# Side-chain swaps in a nanobody against uroporphyrinogen decarboxylase

The target was uroporphyrinogen decarboxylase (URO-D) from *Sporobacter termitidis*.

Target sequence: MLEDQLEYEDEIAAVCDMFADQQIQALQYFQYAPLPVKRVFFPLHKGMDGFISPKQYEKLYWKPLKKVMLALIDMGVTPFIYTEGRYETRLEQLADVPKGKVLYHFETVDMKEAKRILGNVACISGNLPIALMEFGKKAQVVAYCKYLIDTCAPGGGYIFDFSGSLENTKQENLDAMFDTLDTYK

Starting nanobody, numbered sequentially: QVQLVESGGGLAKPGGSLRLSCVATGTLYRILFRGWYRQAPGKDRELVAEIIGVNVILYADSVKGRFTISRDDAKNAVYLQMSDLKSEDTAVYYCNILFQGNPRHPSKWENYWGQGTRVTVSS

All structures and effects were predicted by computation, and none was measured experimentally.

## CDR1 and CDR3

Once Phe33→Trp/Ser107→Arg was made, the binder was predicted to grip the target far more tightly than the starting design did. In CDR1, Trp33 kept the phenylalanine's contacts with target Leu132 and Gln140, and its larger ring also reached Phe135 and Gly136. In CDR3, Arg107 formed a salt bridge with target Glu167, where serine had no stable partner. Either swap could have contributed, and both were carried forward in the design to beat, the incumbent.

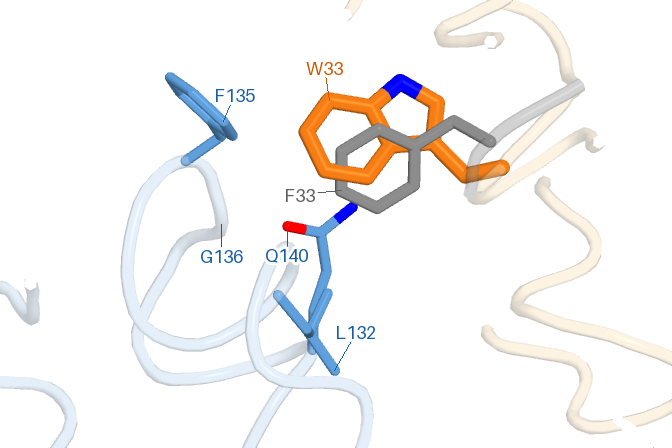
Phe33→Trp beside target Leu132, Phe135, Gly136 and Gln140, with the old side chain gray, the new one orange and target residues blue. In every panel, a dashed line is a polar contact in that particular model; the text counts only contacts that most of the models share.

## The CDR1 and CDR2 surface

The Trp33→Ser/Glu50→Gln/Ile52→Trp mutation severely compromised predicted affinity. It removed the broad CDR1 ring and altered the CDR2 residues that had hydrogen-bonded to target Gln140 and rested against Tyr144. No reliable binding geometry emerged, so lost packing at 33 and crowding at 52 remained conjectures. The incumbent stood.

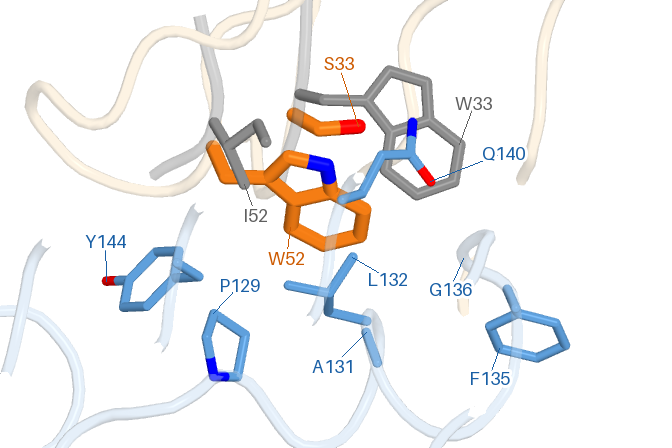
Ile52→Trp and Trp33→Ser near target Leu132, Phe135, Gln140 and Tyr144.

Variant Leu32→Met/Val54→Lys/Arg107→Lys was annotated as affinity-preserving in the model. In CDR1, Met32 kept target Pro129 and Ala131 but lost Leu132. In CDR2, Lys54 exchanged contact with target Asp110 for a salt bridge to Glu88, while Lys107 only grazed Glu167. The new charge pair may have offset the lost one. None of the swaps was kept.

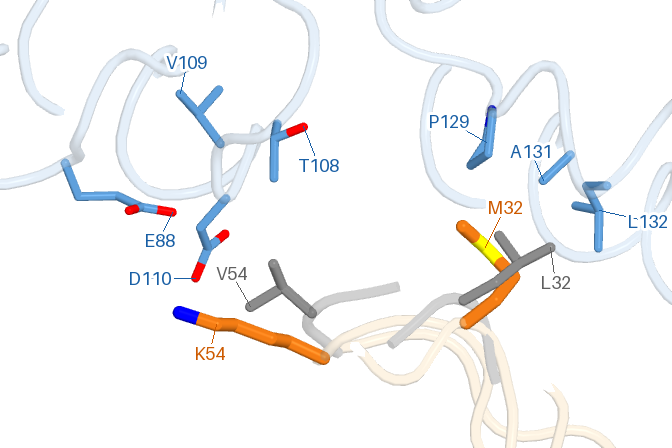
Leu32→Met and Val54→Lys with target Pro129, Ala131, Leu132, Glu88 and Asp110.

## CDR2 along the target helix

The Asn55→Ser/Val56→Ile/Leu58→Phe variant, set against the incumbent, was a much weaker predicted binder and was discarded. The shorter Ser55 lost asparagine's hydrogen bond to target Tyr147, and Phe58 failed to hold leucine's contacts with Ala139 and Gln140. Ile56 still lay against target Tyr144 and Tyr147, making the other swaps likelier causes.

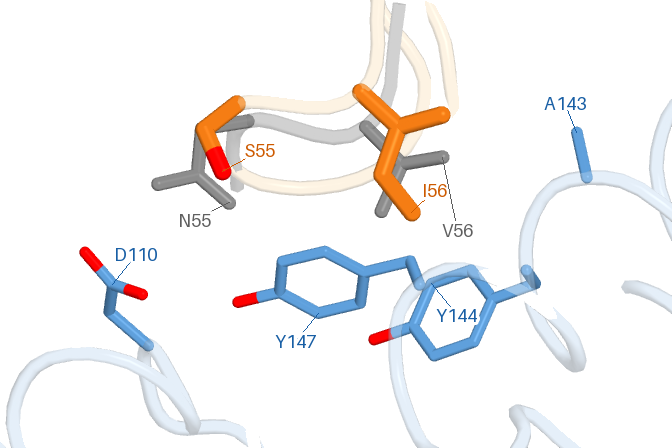
Val56→Ile and Asn55→Ser near target Asp110, Ala143, Tyr144 and Tyr147.

The computed outcome of Gly53→Asp/Val54→Pro/Ile57→Leu was a gain in binding. Pro54 kept valine's contact with target Asp110 and added Tyr147. Asp53 only brushed target Thr108 and Tyr144, and position 57 remained disengaged. Binder Arg30 gained a hydrogen bond to target Thr108, although Asn55 lost its bond to Tyr147 and Ile52 left Leu132. Replacing glycine and introducing proline may have stiffened CDR2 in a useful shape. All three swaps entered the new incumbent.

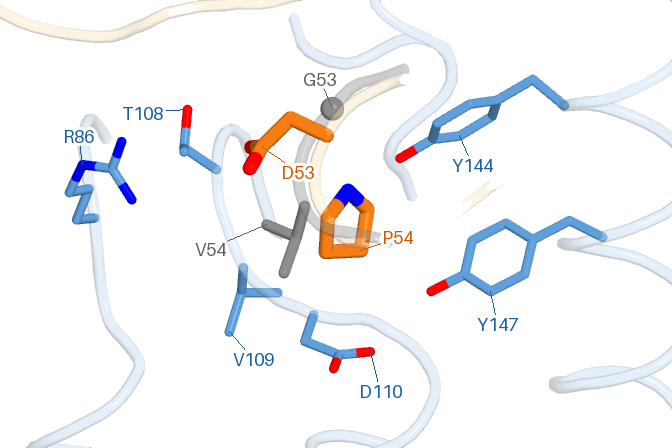
Val54→Pro and Gly53→Asp among target Thr108, Asp110, Tyr144 and Tyr147.

Once Asp53→Asn/Leu58→Ile/Leu98→Met was made, the modelled grip was about as tight as the incumbent's. Asn53 stayed peripheral, Ile58 matched leucine on target Gln140 and Ala143, and Met98 in CDR3 retained Phe135. Binder Tyr37 and Glu50 gained polar contacts with target Lys137, while the Arg30 hydrogen bond and Pro54's contact with Asp110 disappeared. These conservative swaps were not adopted.

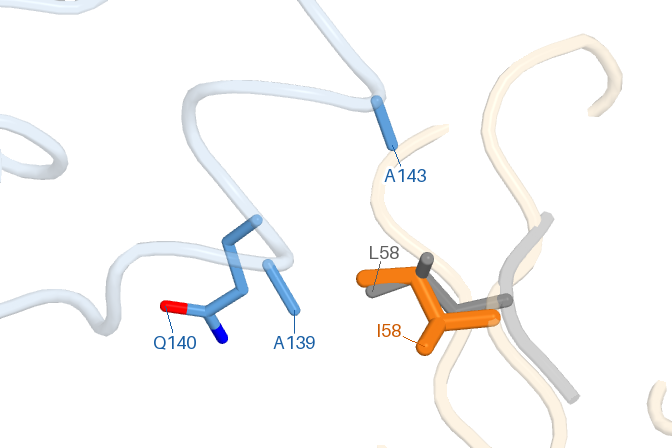
Leu58→Ile beside target Ala139, Gln140 and Ala143.

The Ile52→Phe/Pro54→Tyr mutation compromised predicted affinity and was dropped. Phe52 met the same target residues as isoleucine, Gln140 and Tyr144. Tyr54 left target Tyr147 for the loop around Asp110, hydrogen-bonding to Glu88 and the Val109 backbone. Binder Asp53 gained a bond to target Tyr144, while Val56 lost Ala143. The added hydrogen bonds may not have repaid a disturbed CDR2 fit.

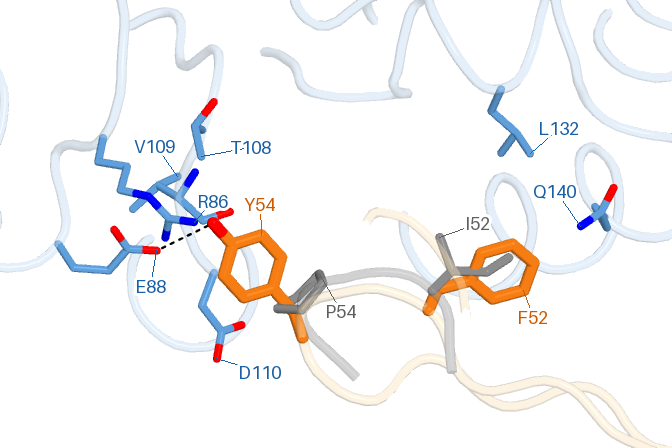
Pro54→Tyr and Ile52→Phe with target Glu88, Val109, Asp110 and Gln140.

Variant Ile52→Phe/Pro54→Val was annotated as strongly affinity-lowering in the model and was also dropped. Phe52 additionally reached target Leu132, Val54 traded Asp110 for Tyr144, and binder Val56 lost Tyr144. Only position 54 differed from the preceding variant, so tyrosine suited it better than valine alongside Phe52, perhaps through its hydrogen bonds. Neither variant separated the effect of Phe52 from that of removing proline.

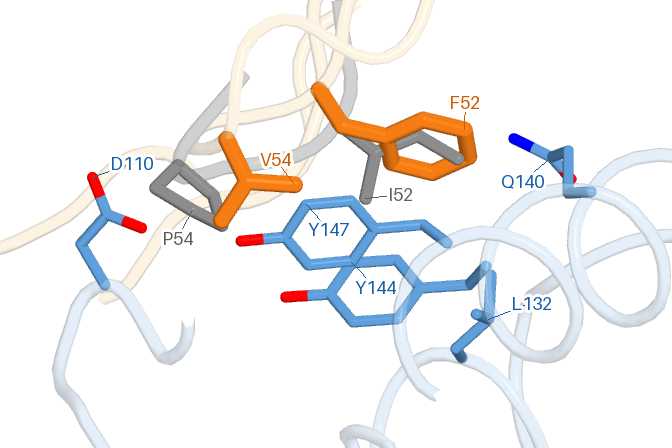
Ile52→Phe and Pro54→Val near target Asp110, Leu132, Gln140, Tyr144 and Tyr147.

## CDR1 at the patch around target Ala131

The Leu32→Arg/Asp53→Ser/Leu58→Ser variant was a far weaker predicted binder than the incumbent, which was retained. Leu32 had covered nonpolar target Pro129, Ala131 and Leu132, and Leu58 had rested on Gln140 and Ala143. A charge and a small polar group plausibly suited these sites poorly, but the complex was too uncertain to assign new contacts.

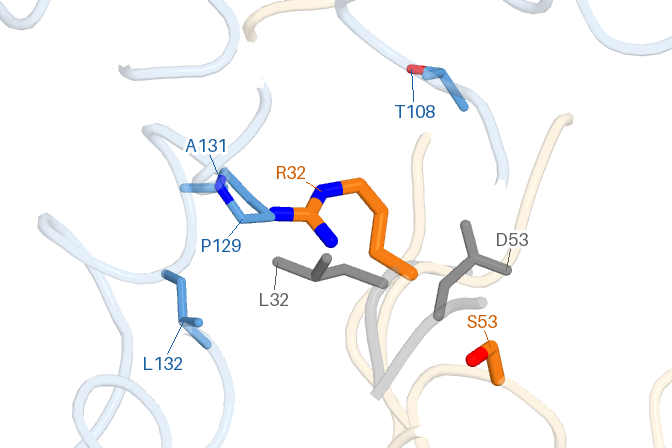
Leu32→Arg and Asp53→Ser laid onto the incumbent's pose, near target Thr108, Pro129, Ala131 and Leu132.

The computed outcome of Leu32→Ala/Val56→Thr was a large loss of binding. Ala32 scarcely reached target Ala131 and gave up Pro129 and Leu132. Thr56, similar to valine in size but polar, kept target Ala143 and Tyr144 but lost Tyr147. New hydrogen bonds from binder Tyr37 and Asp53 apparently could not replace this nonpolar packing, and both swaps were discarded.

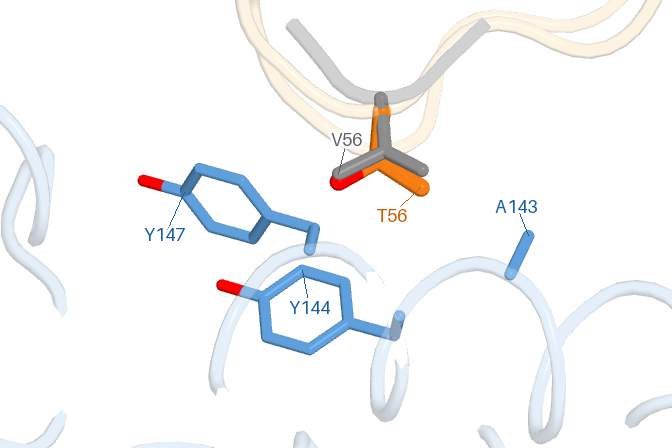
Val56→Thr against target Ala143, Tyr144 and Tyr147.

Once Arg30→Asp/Leu32→Tyr/Arg107→Asn was made, the binder was expected to grip far more loosely than the incumbent. Asp30 exchanged the hydrogen bond to target Thr108 for a salt bridge with Arg86, and Tyr32 lost Leu132. Asn107 gave up arginine's salt bridge to target Glu167 and its hydrogen bond to the Ser165 backbone. Met32 had lost Leu132 without a net penalty, so that contact alone was an unlikely explanation. The incumbent stood.

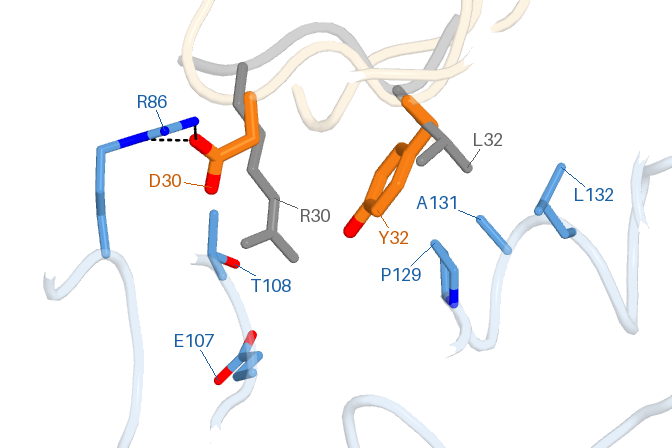
Leu32→Tyr and Arg30→Asp with target Arg86, Thr108, Pro129, Ala131 and Leu132.

The Arg30→Ser/Leu32→Val/Val56→Ile mutation spared predicted affinity but was not adopted. Ser30 lost the bond to target Thr108, while neighboring binder Tyr29 gained one to the Arg86 backbone, possibly compensating. Val32 held target Ala131 and Leu132 without Pro129, and Ile56 preserved Ala143, Tyr144 and Tyr147. This tolerance suggested that Ile56 had not driven the earlier loss with Ser55 and Phe58.

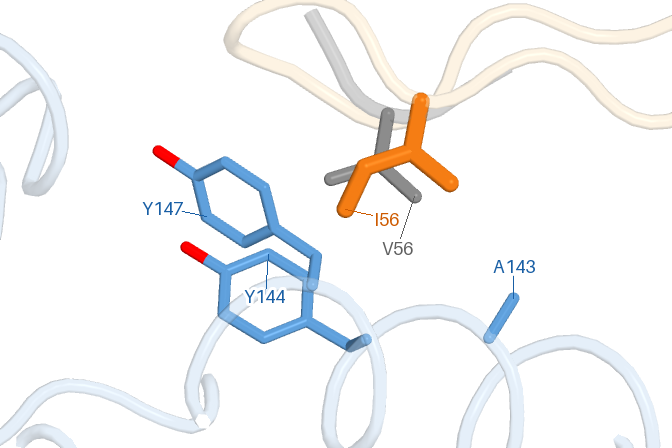
Val56→Ile beside target Ala143, Tyr144 and Tyr147.

## Contacts around target Gln140

Variant Glu50→Gly/Ile52→Val was annotated as affinity-preserving in the model. Gly50 removed the hydrogen bond to target Gln140, and the smaller Val52 retained only Tyr144. The binder shifted: Arg30 left target Thr108 and Trp33 left Leu132, while Leu47, Pro54 and Val56 gained Ala139, Val109 and Asp110, respectively. Repacking may have made up the difference. The incumbent was unchanged.

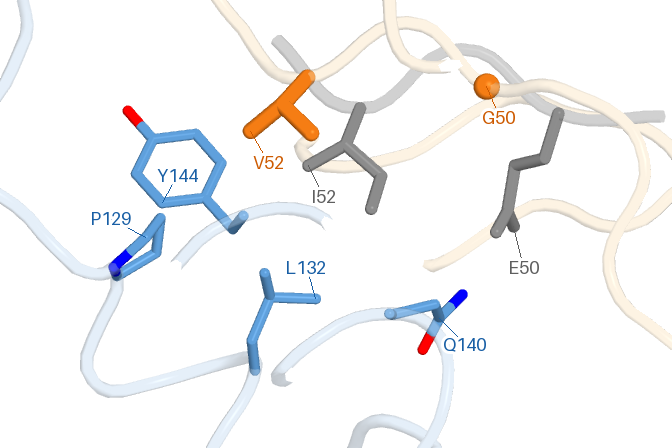
Ile52→Val and Glu50→Gly near target Leu132, Gln140 and Tyr144.

The Leu58→Ile/Arg107→His variant was predicted to be an equivalent binder and did not replace the incumbent. Ile58 again reproduced leucine's contacts with target Gln140 and Ala143. His107 lost the links to target Ser165 and Glu167 and merely skimmed Ile130. Arg107 thus appeared dispensable here, hinting that Trp33 had supplied more of the first gain.

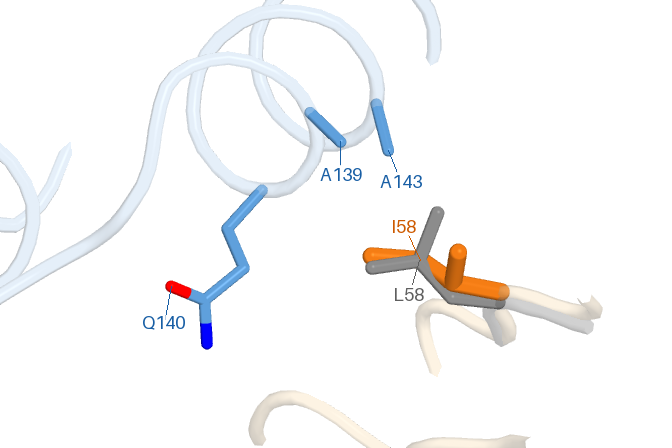
Leu58→Ile with target Ala139, Gln140 and Ala143.

The computed outcome of Arg30→Asn/Leu58→Pro was a large loss of binding, and neither swap was kept. Asn30 let go of target Thr108, and Pro58 met Tyr147 instead of Gln140 and Ala143 as the binder moved. Binder Ile52 also lost Gln140, and Val56 lost Ala143 and Tyr144, despite new contacts elsewhere. Because serine had been tolerated at 30, backbone distortion by proline was the likelier cause.

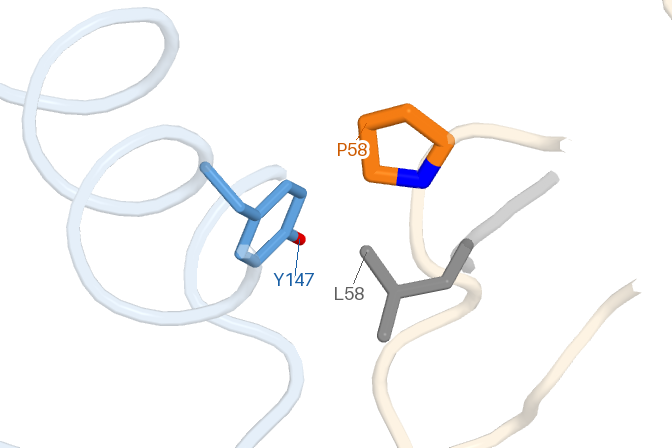
Leu58→Pro near target Tyr147, with the old binder laid onto the new pose.

## Nonpolar packing across the CDRs

Once Trp33→Leu/Asp53→Phe/Arg107→Leu was made, the modelled grip was looser than the incumbent's. Leu33 kept target Leu132 and Gln140 but lost Phe135 and Gly136, and binder Leu98 also left Phe135. Phe53 made only glancing contacts, and Leu107 forfeited arginine's polar links. Given the tolerance of His107, reduced coverage of target Phe135 was a plausible cause. The swaps were discarded.

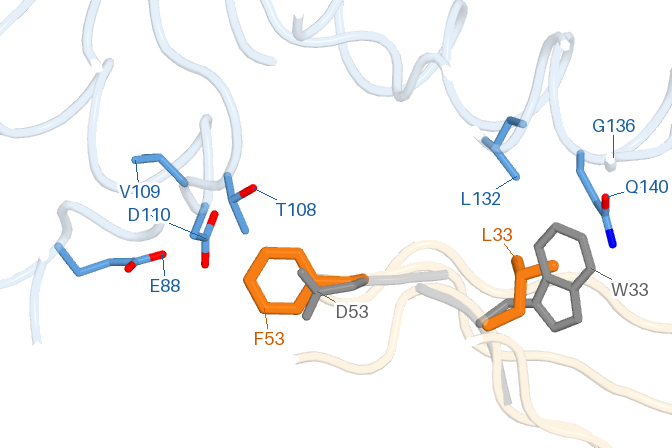
Trp33→Leu and Asp53→Phe with target Thr108, Asp110, Leu132, Gly136 and Gln140.

The Tyr29→Lys/Ile52→Pro mutation severely compromised predicted affinity and was dropped. In CDR1, Tyr29 had only brushed target Arg86, whereas Ile52 had lain against Gln140 and Tyr144. Lysine might have been repelled by Arg86, and proline might have bent CDR2, but no dependable complex was obtained to support either explanation.

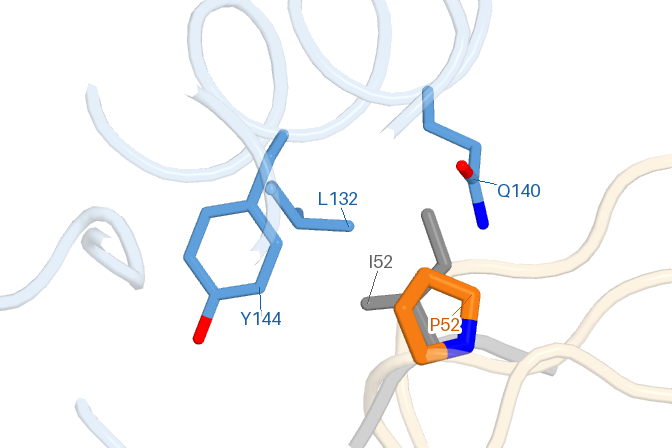
Ile52→Pro near target Leu132, Gln140 and Tyr144.

Variant Leu32→Phe/Val56→Pro was annotated as strongly affinity-lowering in the model and was not kept. Phe32, like tyrosine before it, contacted target Pro129 and Ala131 without Leu132. Pro56 kept target Tyr144 and Tyr147 but lost Ala143. Binder Arg30 also left Thr108, and Ile52 traded Gln140 for Leu132. A rigid ring at 32, a constrained backbone at 56, or both could have spoiled the fit.

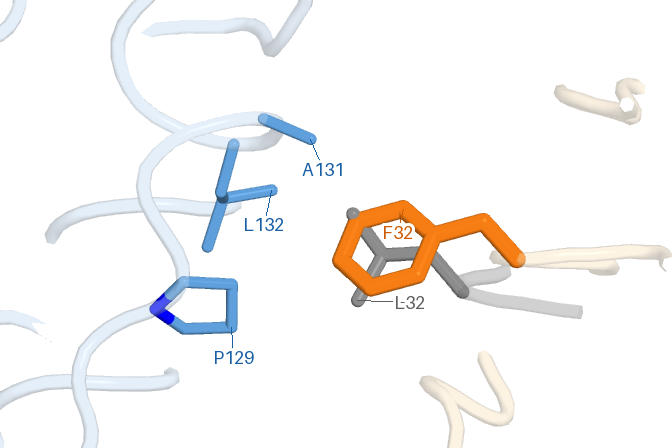
Leu32→Phe beside target Pro129, Ala131 and Leu132.

## The complete interface

The best design carried Phe33→Trp/Gly53→Asp/Val54→Pro/Ile57→Leu/Ser107→Arg. It was predicted to bind far better than the starting nanobody, with a confidently modelled interface.

Final sequence: QVQLVESGGGLAKPGGSLRLSCVATGTLYRILWRGWYRQAPGKDRELVAEIIDPNVLLYADSVKGRFTISRDDAKNAVYLQMSDLKSEDTAVYYCNILFQGNPRHPRKWENYWGQGTRVTVSS

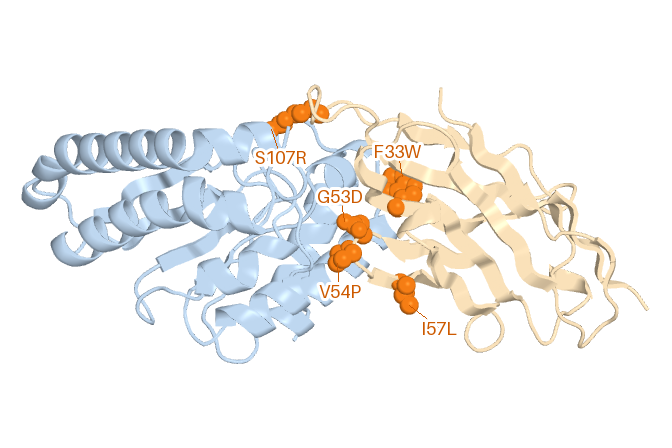
The final complex, with the target pale blue, the binder pale orange and side chains that differ from the start as orange spheres.

The predictions favored close nonpolar coverage of the target's helical surface, although every swap was tested in combination. Around target Leu132 and Phe135, they favored tryptophan at binder position 33 and a medium aliphatic residue at 32 (leucine, methionine or valine), supported by binder Leu98 and Trp109. Along target Gln140, Ala143, Tyr144 and Tyr147, they favored isoleucine or valine at binder 52 and 56, and leucine or isoleucine at 58. Proline at 54, alongside Asp53, suited the space between target Asp110 and Tyr147.

The polar links of binder Arg30, Glu50 and Arg107 could each be lost in some combination without a predicted penalty, and extra hydrogen bonds or salt bridges did not guarantee a gain. The predictions disfavored combinations with a smaller residue at 33; alanine, arginine or an aromatic residue at 32; an aromatic residue or proline at 52 or 58; serine at 55 or 58; and threonine or proline at 56.